# Editing an antibody against a stress-response A/B barrel protein

The target is a stress-response A/B barrel domain-containing protein from Desulfovibrionaceae.

Target sequence: MLKHIVWWTLKDEAEGATGAENGRKMLEMLRGLEGRIPSLRSIDVSMEFLGSTTEPCQIILLSTHDDAEGLKAYAEHPEHMKCVEFIKKIVASRKAIDFIV

Starting antibody Fv, numbered sequentially along each chain: VH: DVQLQESGPSLVKPSQTLSLTCSVTGDSVTSNRWSWIRKFPGNRLEYMGFVLISGLIFYNPSLKSRISITRDTSKNQYYLDLNSVTTEDTATYYCANLSGKYWGQGTLVTVSA VL: DIVLTQSPATLSVTPGNSVSLSCRASQSIYKFLHWYQQKSHESPRLLIKYTSILLSGIPSRFSGSGSGTDFTLSINSVETEDFGMYFCQQVLQIPLTFGGGTKLEIK

The predicted pose of the binder on its target:
Amino acid sequence: MLKHIVWWTLKDEAEGATGAENGRKMLEMLRGLEGRIPSLRSIDVSMEFLGSTTEPCQIILLSTHDDAEGLKAYAEHPEHMKCVEFIKKIVASRKAIDFIV
Amino acid sequence: DVQLQESGPSLVKPSQTLSLTCSVTGDSVTSNRWSWIRKFPGNRLEYMGFVLISGLIFYNPSLKSRISITRDTSKNQYYLDLNSVTTEDTATYYCANLSGKYWGQGTLVTVSA
Amino acid sequence: DIVLTQSPATLSVTPGNSVSLSCRASQSIYKFLHWYQQKSHESPRLLIKYTSILLSGIPSRFSGSGSGTDFTLSINSVETEDFGMYFCQQVLQIPLTFGGGTKLEIK
Repeated sequence: MLKHIVWWTLKDEAEGATGAENGRKMLEMLRGLEGRIPSLRSIDVSMEFLGSTTEPCQIILLSTHDDAEGLKAYAEHPEHMKCVEFIKKIVASRKAIDFIV
Repeated sequence: DVQLQESGPSLVKPSQTLSLTCSVTGDSVTSNRWSWIRKFPGNRLEYMGFVLISGLIFYNPSLKSRISITRDTSKNQYYLDLNSVTTEDTATYYCANLSGKYWGQGTLVTVSA
Repeated sequence: DIVLTQSPATLSVTPGNSVSLSCRASQSIYKFLHWYQQKSHESPRLLIKYTSILLSGIPSRFSGSGSGTDFTLSINSVETEDFGMYFCQQVLQIPLTFGGGTKLEIK
């Protein structure tokens, strides 16, 4: 099983909206992928962070996939690409970790 | 090893509810995505619906008013209920995980007066 | 719903010969297609995922190709254990759908 973790910071303003407004839209879009992409086993998305957090982060995604082929299928899925098109307009930074369990 | 086993009646009367159980061993019912698939006479396969790890459920729109899928974590089982059956619901019913890697043996259900 | 049309409906072959099975989708499904084998009185067995990726334990004589709307399952040097039904399945969108199947039988 493969775990995919991505976290972002957002532009203060983009697409006619604040970072907070864009973050909520992004959250809804990413959560909406659940059940629409067969290679996406599970997905968790949050904008709520504890004070123990050390990395700059405004939104985080944790997804699971069967394997690397499943992650690739998720990344290339048309529904995911719709999210990417919006995210790239509003994101200031992105980091990702992919690991096997 | 993940193993799936269907159980339930082999004969159901028209207008009744078809109820099937899938018993899961080698995995938790909450650790995978589980589905019901049926095969009609003449070899046509139909994906009926599935439950996600989160517990969200998706049904084939052609069945949405008649179908229910549920889980029981204490028994490590998930279930199919299909209401108001007709002879057109006669099929072999399979439980499977969503990826298609694991399948039960299948159980033939005949709907007949 | 995405309709998958498999052809031929029946394919007769002498063991040792090679065959190709066709699956055509009613709209582009990119590479989001799986292939299953089902022998008499058995459950379906997943052979190939995402058009061309063999599952562990599937003999290398099986291969898959295609993209968009046209897909092929190839079996090089058919063995007697390969006879049975073959189904394609699209895994792009809900409802997930299967093709009508191709019966591979001994000539």

All structures and binding changes described here are computational predictions, not measurements.

## 1. VL Y50T

VL Y50T is predicted to impair binding severely, so the starting design stays. The tyrosine, in CDR-L2, rests against A73 on a target helix. With threonine there, the complex cannot be modelled reliably. A short, branched side chain may be unable to cover the alanine as the ring does.

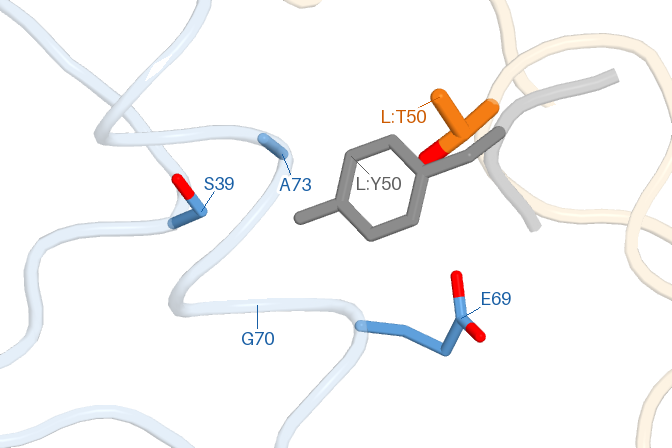
VL Y50T near target S39, E69, G70 and A73, with the old side chain in gray, the new one in orange and target residues in blue. These views use one predicted model apiece and draw its polar contacts as dashes; the text counts only contacts that most of the models share.

## 2. VH N32D

The VH N32D mutant outperforms the starting design in silico. The asparagine in CDR-H1 only grazes R41, on a target strand, whereas aspartate forms a salt bridge with it. The two side chains are nearly the same shape, so the added negative charge is the likely source of the gain. This becomes the best design so far.

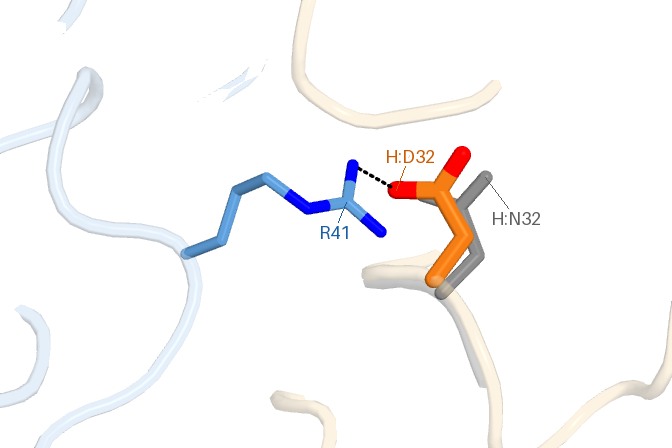
VH N32D beside target R41.

## 3. VH D32W and VL I53R

Together, VH D32W and VL I53R underperform badly in silico, and both are dropped. Tryptophan removes the charge that pairs with target R41 and adds considerable bulk. In CDR-L2, arginine replaces an isoleucine lying against target E69. That looks like a sensible charge match, but the mutant yields no trustworthy structure, and the blame cannot be divided between the edits.

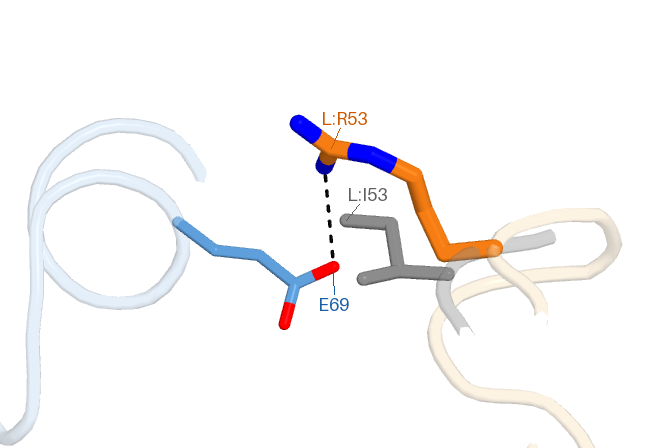
VL I53R beside target E69.

## 4. VL Y50L

VL Y50L leaves predicted binding essentially unchanged and is not kept. Leucine sits against target A73 just as tyrosine does. Set beside the threonine result, this suggests that the position needs enough nonpolar reach to cover the alanine, while the ring and its hydroxyl are optional.

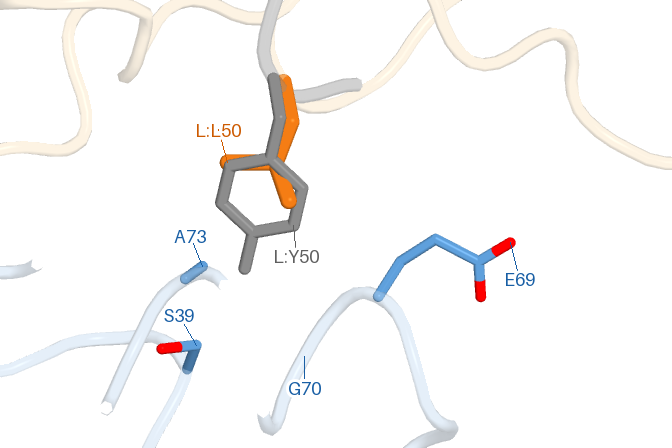
VL Y50L with target S39, E69, G70 and A73.

## 5. VH R33L

A large loss of binding is predicted for VH R33L, which is discarded. This CDR-H1 arginine hydrogen-bonds to the target backbone at P38 and L40 and lies alongside target R41. Leucine keeps the contact with R41, but its side chain cannot form hydrogen bonds. VH L56 also loses touch with target E34, and VL V91 with target P38, so the arginine probably helps seat the whole target loop.

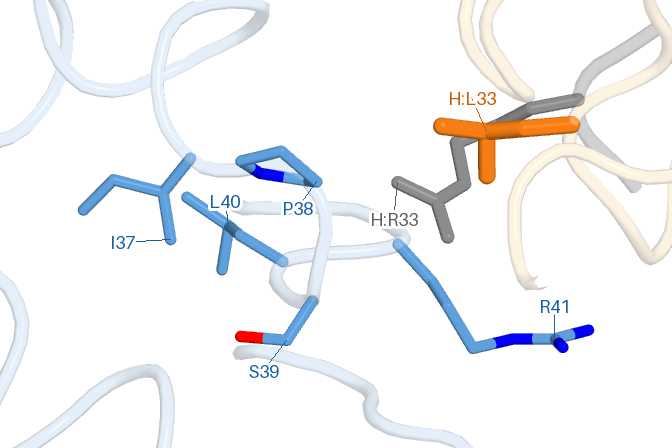
VH R33L against target I37, P38, S39, L40 and R41.

## 6. VL I94L

With VL I94L, the mutant performs about as well in silico as the best design so far, and isoleucine stays. Either isomer only brushes target G35 from CDR-L3, so little seems to depend on the branching. VH L98 loses its contact with target P38 at no evident cost.

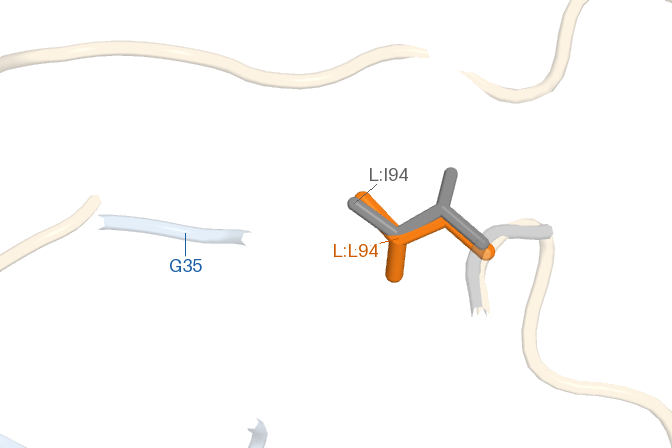
VL I94L near target G35.

## 7. VL L92K

VL L92K is predicted to impair binding sharply and is set aside. The CDR-L3 leucine nestles against target H77 and P78, while its backbone hydrogen-bonds to H77. Lysine could in principle keep that backbone bond, but no dependable arrangement of the complex emerges. A flexible, charged side chain is probably a poor partner for these rings.

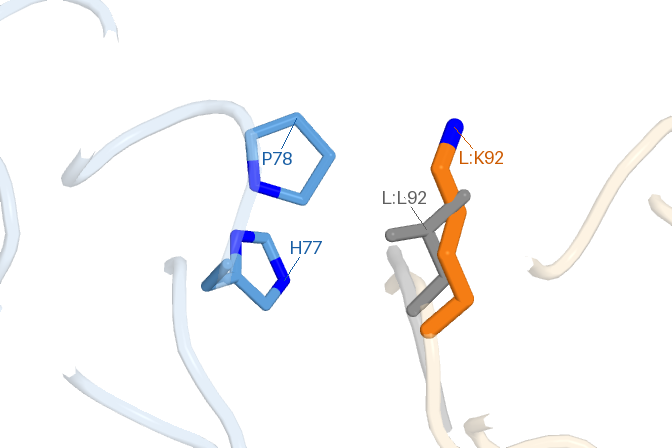
VL L92K next to target H77 and P78.

## 8. VH R33Y

The VH R33Y mutant heavily underperforms the best design so far in silico, so arginine remains. Tyrosine can donate a hydrogen bond, but its rigid ring and hydroxyl are unlikely to reproduce arginine's hold on the backbone of target P38 and L40. The antibody's placement becomes uncertain. Together with the leucine result, this points to a need for a long, flexible hydrogen-bond donor.

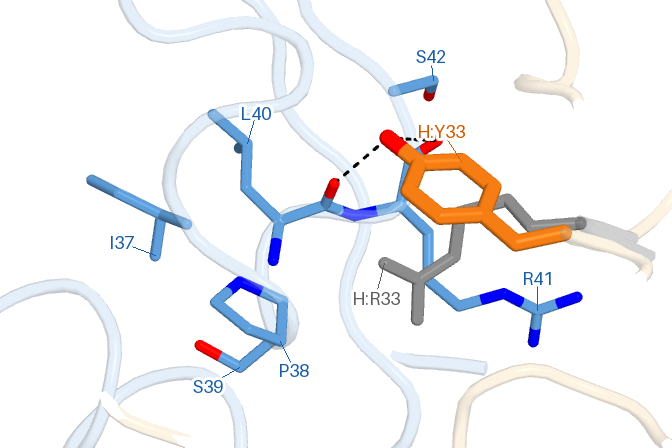
VH R33Y with target I37, P38, S39, L40, R41 and S42.

## 9. VL Y30H

No appreciable change in binding is predicted for VL Y30H, and it is not adopted. In CDR-L1, histidine leans on target P78 as tyrosine does. Aromatic rings often sit well against proline, and the smaller one appears sufficient here.

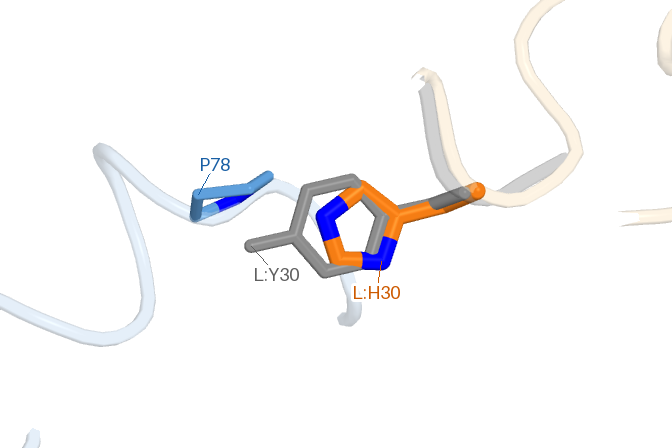
VL Y30H beside target P78.

## 10. VH S99I

VH S99I comes out level with the best design so far in silico, and serine is retained. From CDR-H3, serine has only a glancing contact with target D66. Isoleucine skims both D66 and P38 without settling against either, which may be why the extra hydrophobic surface earns nothing.

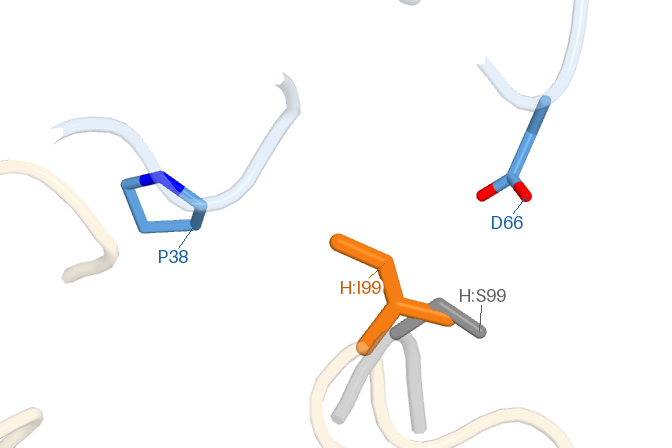
VH S99I near target P38 and D66.

## 11. VL K31Y

VL K31Y is predicted to improve binding. The CDR-L1 lysine makes no lasting contact with the target, despite the acidic E76 nearby. Tyrosine lays its ring against target A73 and E76 and hydrogen-bonds to E76. A flat surface with a polar tip seems well suited to this helix face, where a small nonpolar residue neighbors a carboxylate. The edit joins VH N32D in the best design so far.

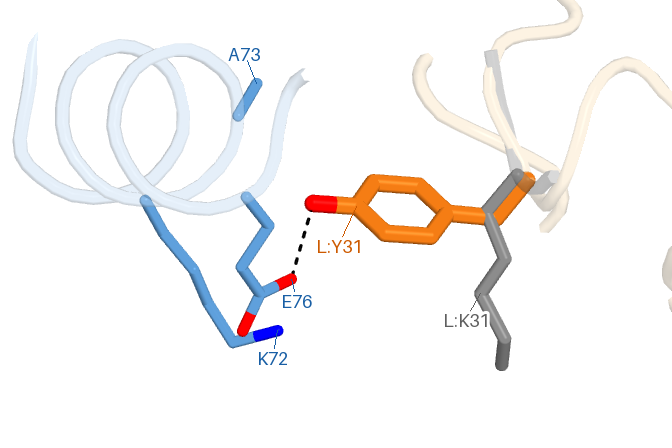
VL K31Y against target K72, A73 and E76.

## 12. VL Y30F and VL F32S

Combining VL Y30F with VL F32S is predicted to impair binding, and neither is carried forward. Phenylalanine at position 30 still meets target P78, but serine at 32 gives up the old ring's contacts with target A73 and H77. Neighboring VL Y31 also loses its hold on target E76, and a new contact between VL L96 and target P38 does not compensate. The missing ring at 32 is the likelier cause, though neither edit is tested alone.

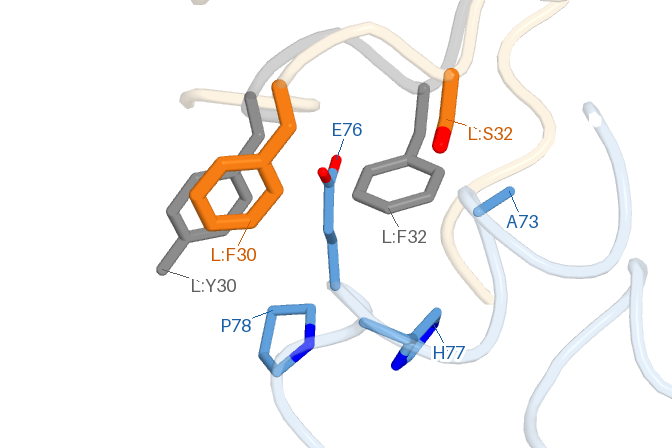
VL F32S and VL Y30F with target A73, E76, H77 and P78.

## 13. VL Y31H

In silico, VL Y31H underperforms the best design so far, so tyrosine stays. Histidine still touches target E76 and hydrogen-bonds to it, but no longer reaches A73. The hydrogen bond therefore seems to be only part of tyrosine's value, with the larger ring's coverage of the helix also mattering.

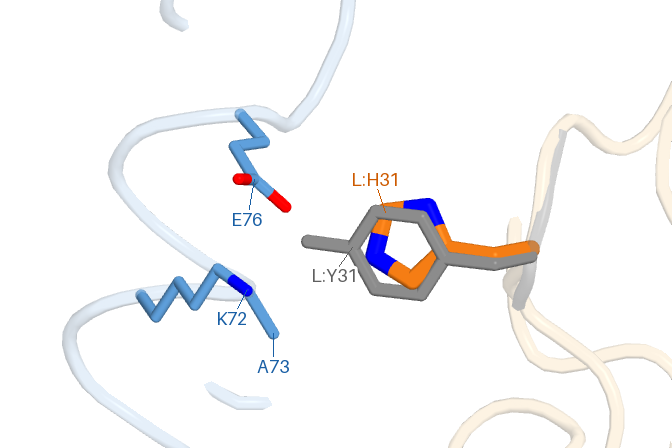
VL Y31H with target K72, A73 and E76.

## 14. VH S31N

Predicted binding holds steady with VH S31N, which is left out. This CDR-H1 residue hydrogen-bonds to target R41 through its own backbone, and asparagine does the same. A main-chain interaction can plausibly survive a swap between small polar side chains.

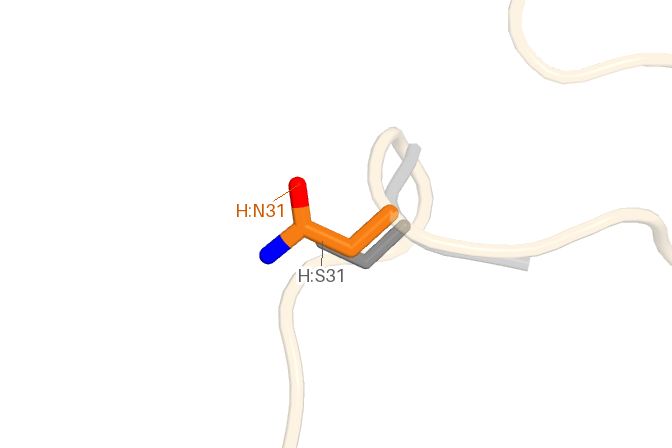
A close-up of VH S31N.

## 15. VH L56G and VL Y30R

The mutant carrying VH L56G and VL Y30R roughly matches the best design so far in silico, and neither edit is kept. In CDR-H2, glycine gives up leucine's contact with target E34. In CDR-L1, arginine trades tyrosine's contact with target P78 for a hydrogen bond to the backbone of target E76. Both edits may be harmless, or a loss at one site may cancel a gain at the other.

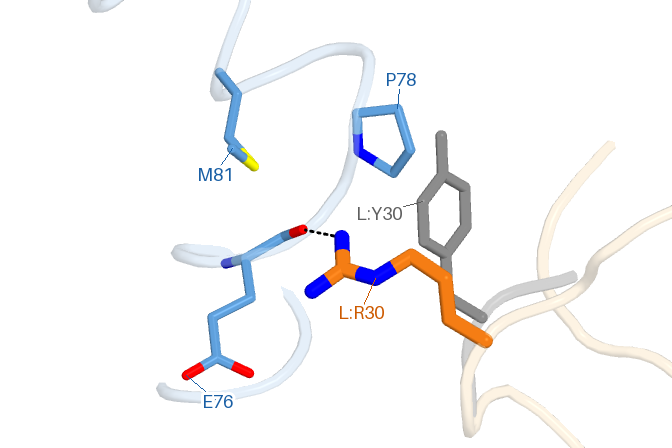
VL Y30R near target E76, P78 and M81.

## 16. VL F32Y

VL F32Y makes no clear difference to predicted binding, so the best design so far stands. Tyrosine preserves phenylalanine's contacts with target A73 and H77 and adds hydrogen bonds to their backbone. Meanwhile, VL Y31 no longer rests against target E76. That loss, or the cost of stripping water from the new hydroxyl, may offset the added bonds.

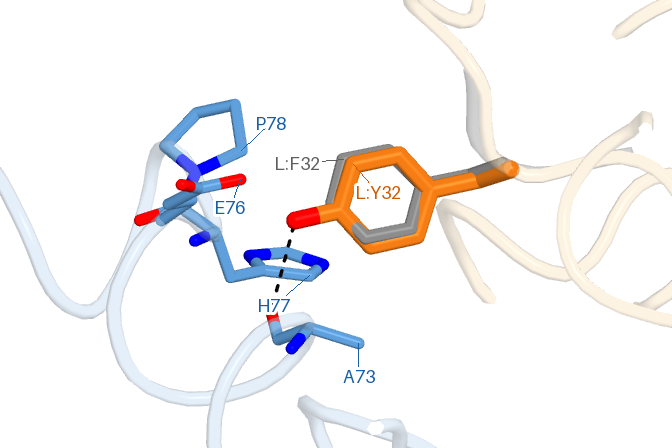
VL F32Y with target A73, E76, H77 and P78.

## 17. VH L56R and VL F32Y

Pairing VH L56R with VL F32Y is predicted to improve binding, and both enter the best design so far. Where leucine merely touches target E34, arginine forms a salt bridge with it. VL Y32 again hydrogen-bonds to the backbone of target A73 and H77, and this time VL Y31 keeps its contacts. Since VL F32Y alone is neutral, the salt bridge probably drives the gain, although the arginine is never tested without the tyrosine.

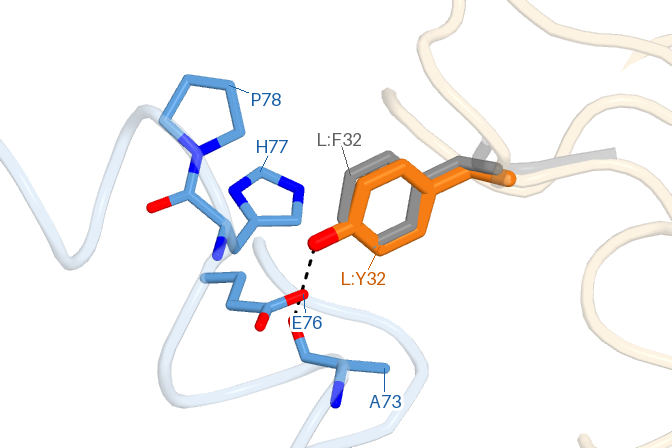
VL F32Y, in the mutant that also carries VH L56R, with target A73, E76, H77 and P78.

## 18. VL Y30I

VL Y30I neither outperforms nor underperforms in silico to any real degree, and tyrosine is retained. Isoleucine maintains the contact with target P78, so an aromatic ring appears unnecessary here. VL Y50 slips away from target E69 without a noticeable penalty.

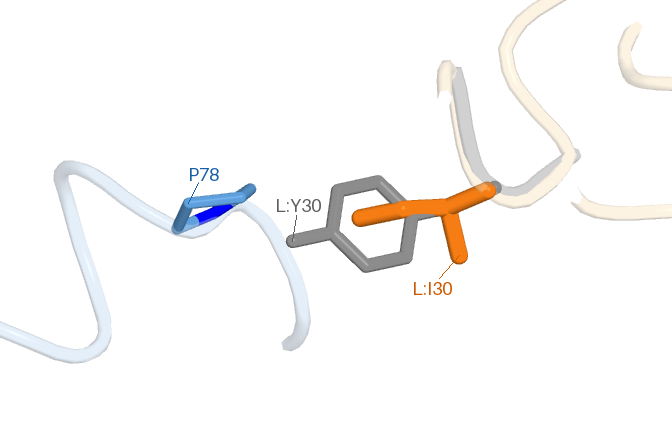
VL Y30I beside target P78.

## The final design

The best design overall is mutant 17, which carries VH N32D, VH L56R, VL K31Y and VL F32Y. It is predicted to bind far better than the starting antibody, and its interface is modelled with confidence.

Final sequence: VH: DVQLQESGPSLVKPSQTLSLTCSVTGDSVTSDRWSWIRKFPGNRLEYMGFVLISGRIFYNPSLKSRISITRDTSKNQYYLDLNSVTTEDTATYYCANLSGKYWGQGTLVTVSA VL: DIVLTQSPATLSVTPGNSVSLSCRASQSIYYYLHWYQQKSHESPRLLIKYTSILLSGIPSRFSGSGSGTDFTLSINSVETEDFGMYFCQQVLQIPLTFGGGTKLEIK

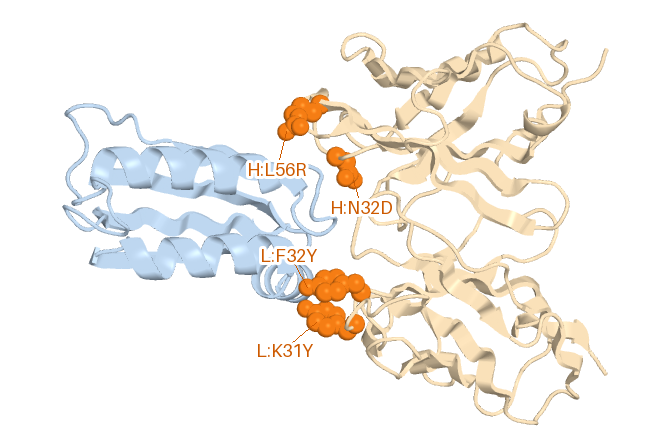
The whole final complex, with the target in pale blue, the antibody in pale orange and the side chains that differ from the start as orange spheres.

## What this target wants

On the VH side, the predictions favor matched charges around the target's E34–R41 stretch: aspartate at VH 32 for target R41 and, with less direct evidence, arginine at VH 56 for target E34. They also favor keeping VH R33, which grips the backbone at target P38, even though it sits close to the like charge of target R41.

On the VL side, they favor broad coverage of target A73, E76, H77 and P78. That means tyrosine at VL 31, phenylalanine or tyrosine at VL 32, tyrosine or leucine at VL 50, and leucine at VL 92. VL 30 is more forgiving, and the edits tried at VH 31, VH 99 and VL 94 change little.

The edits to avoid, according to the predictions, are leucine or tyrosine at VH 33, threonine at VL 50, lysine at VL 92 and histidine in place of tyrosine at VL 31. Serine at VL 32 and tryptophan at VH 32 are also suspect, as is arginine at VL 53, though each appears only alongside another edit.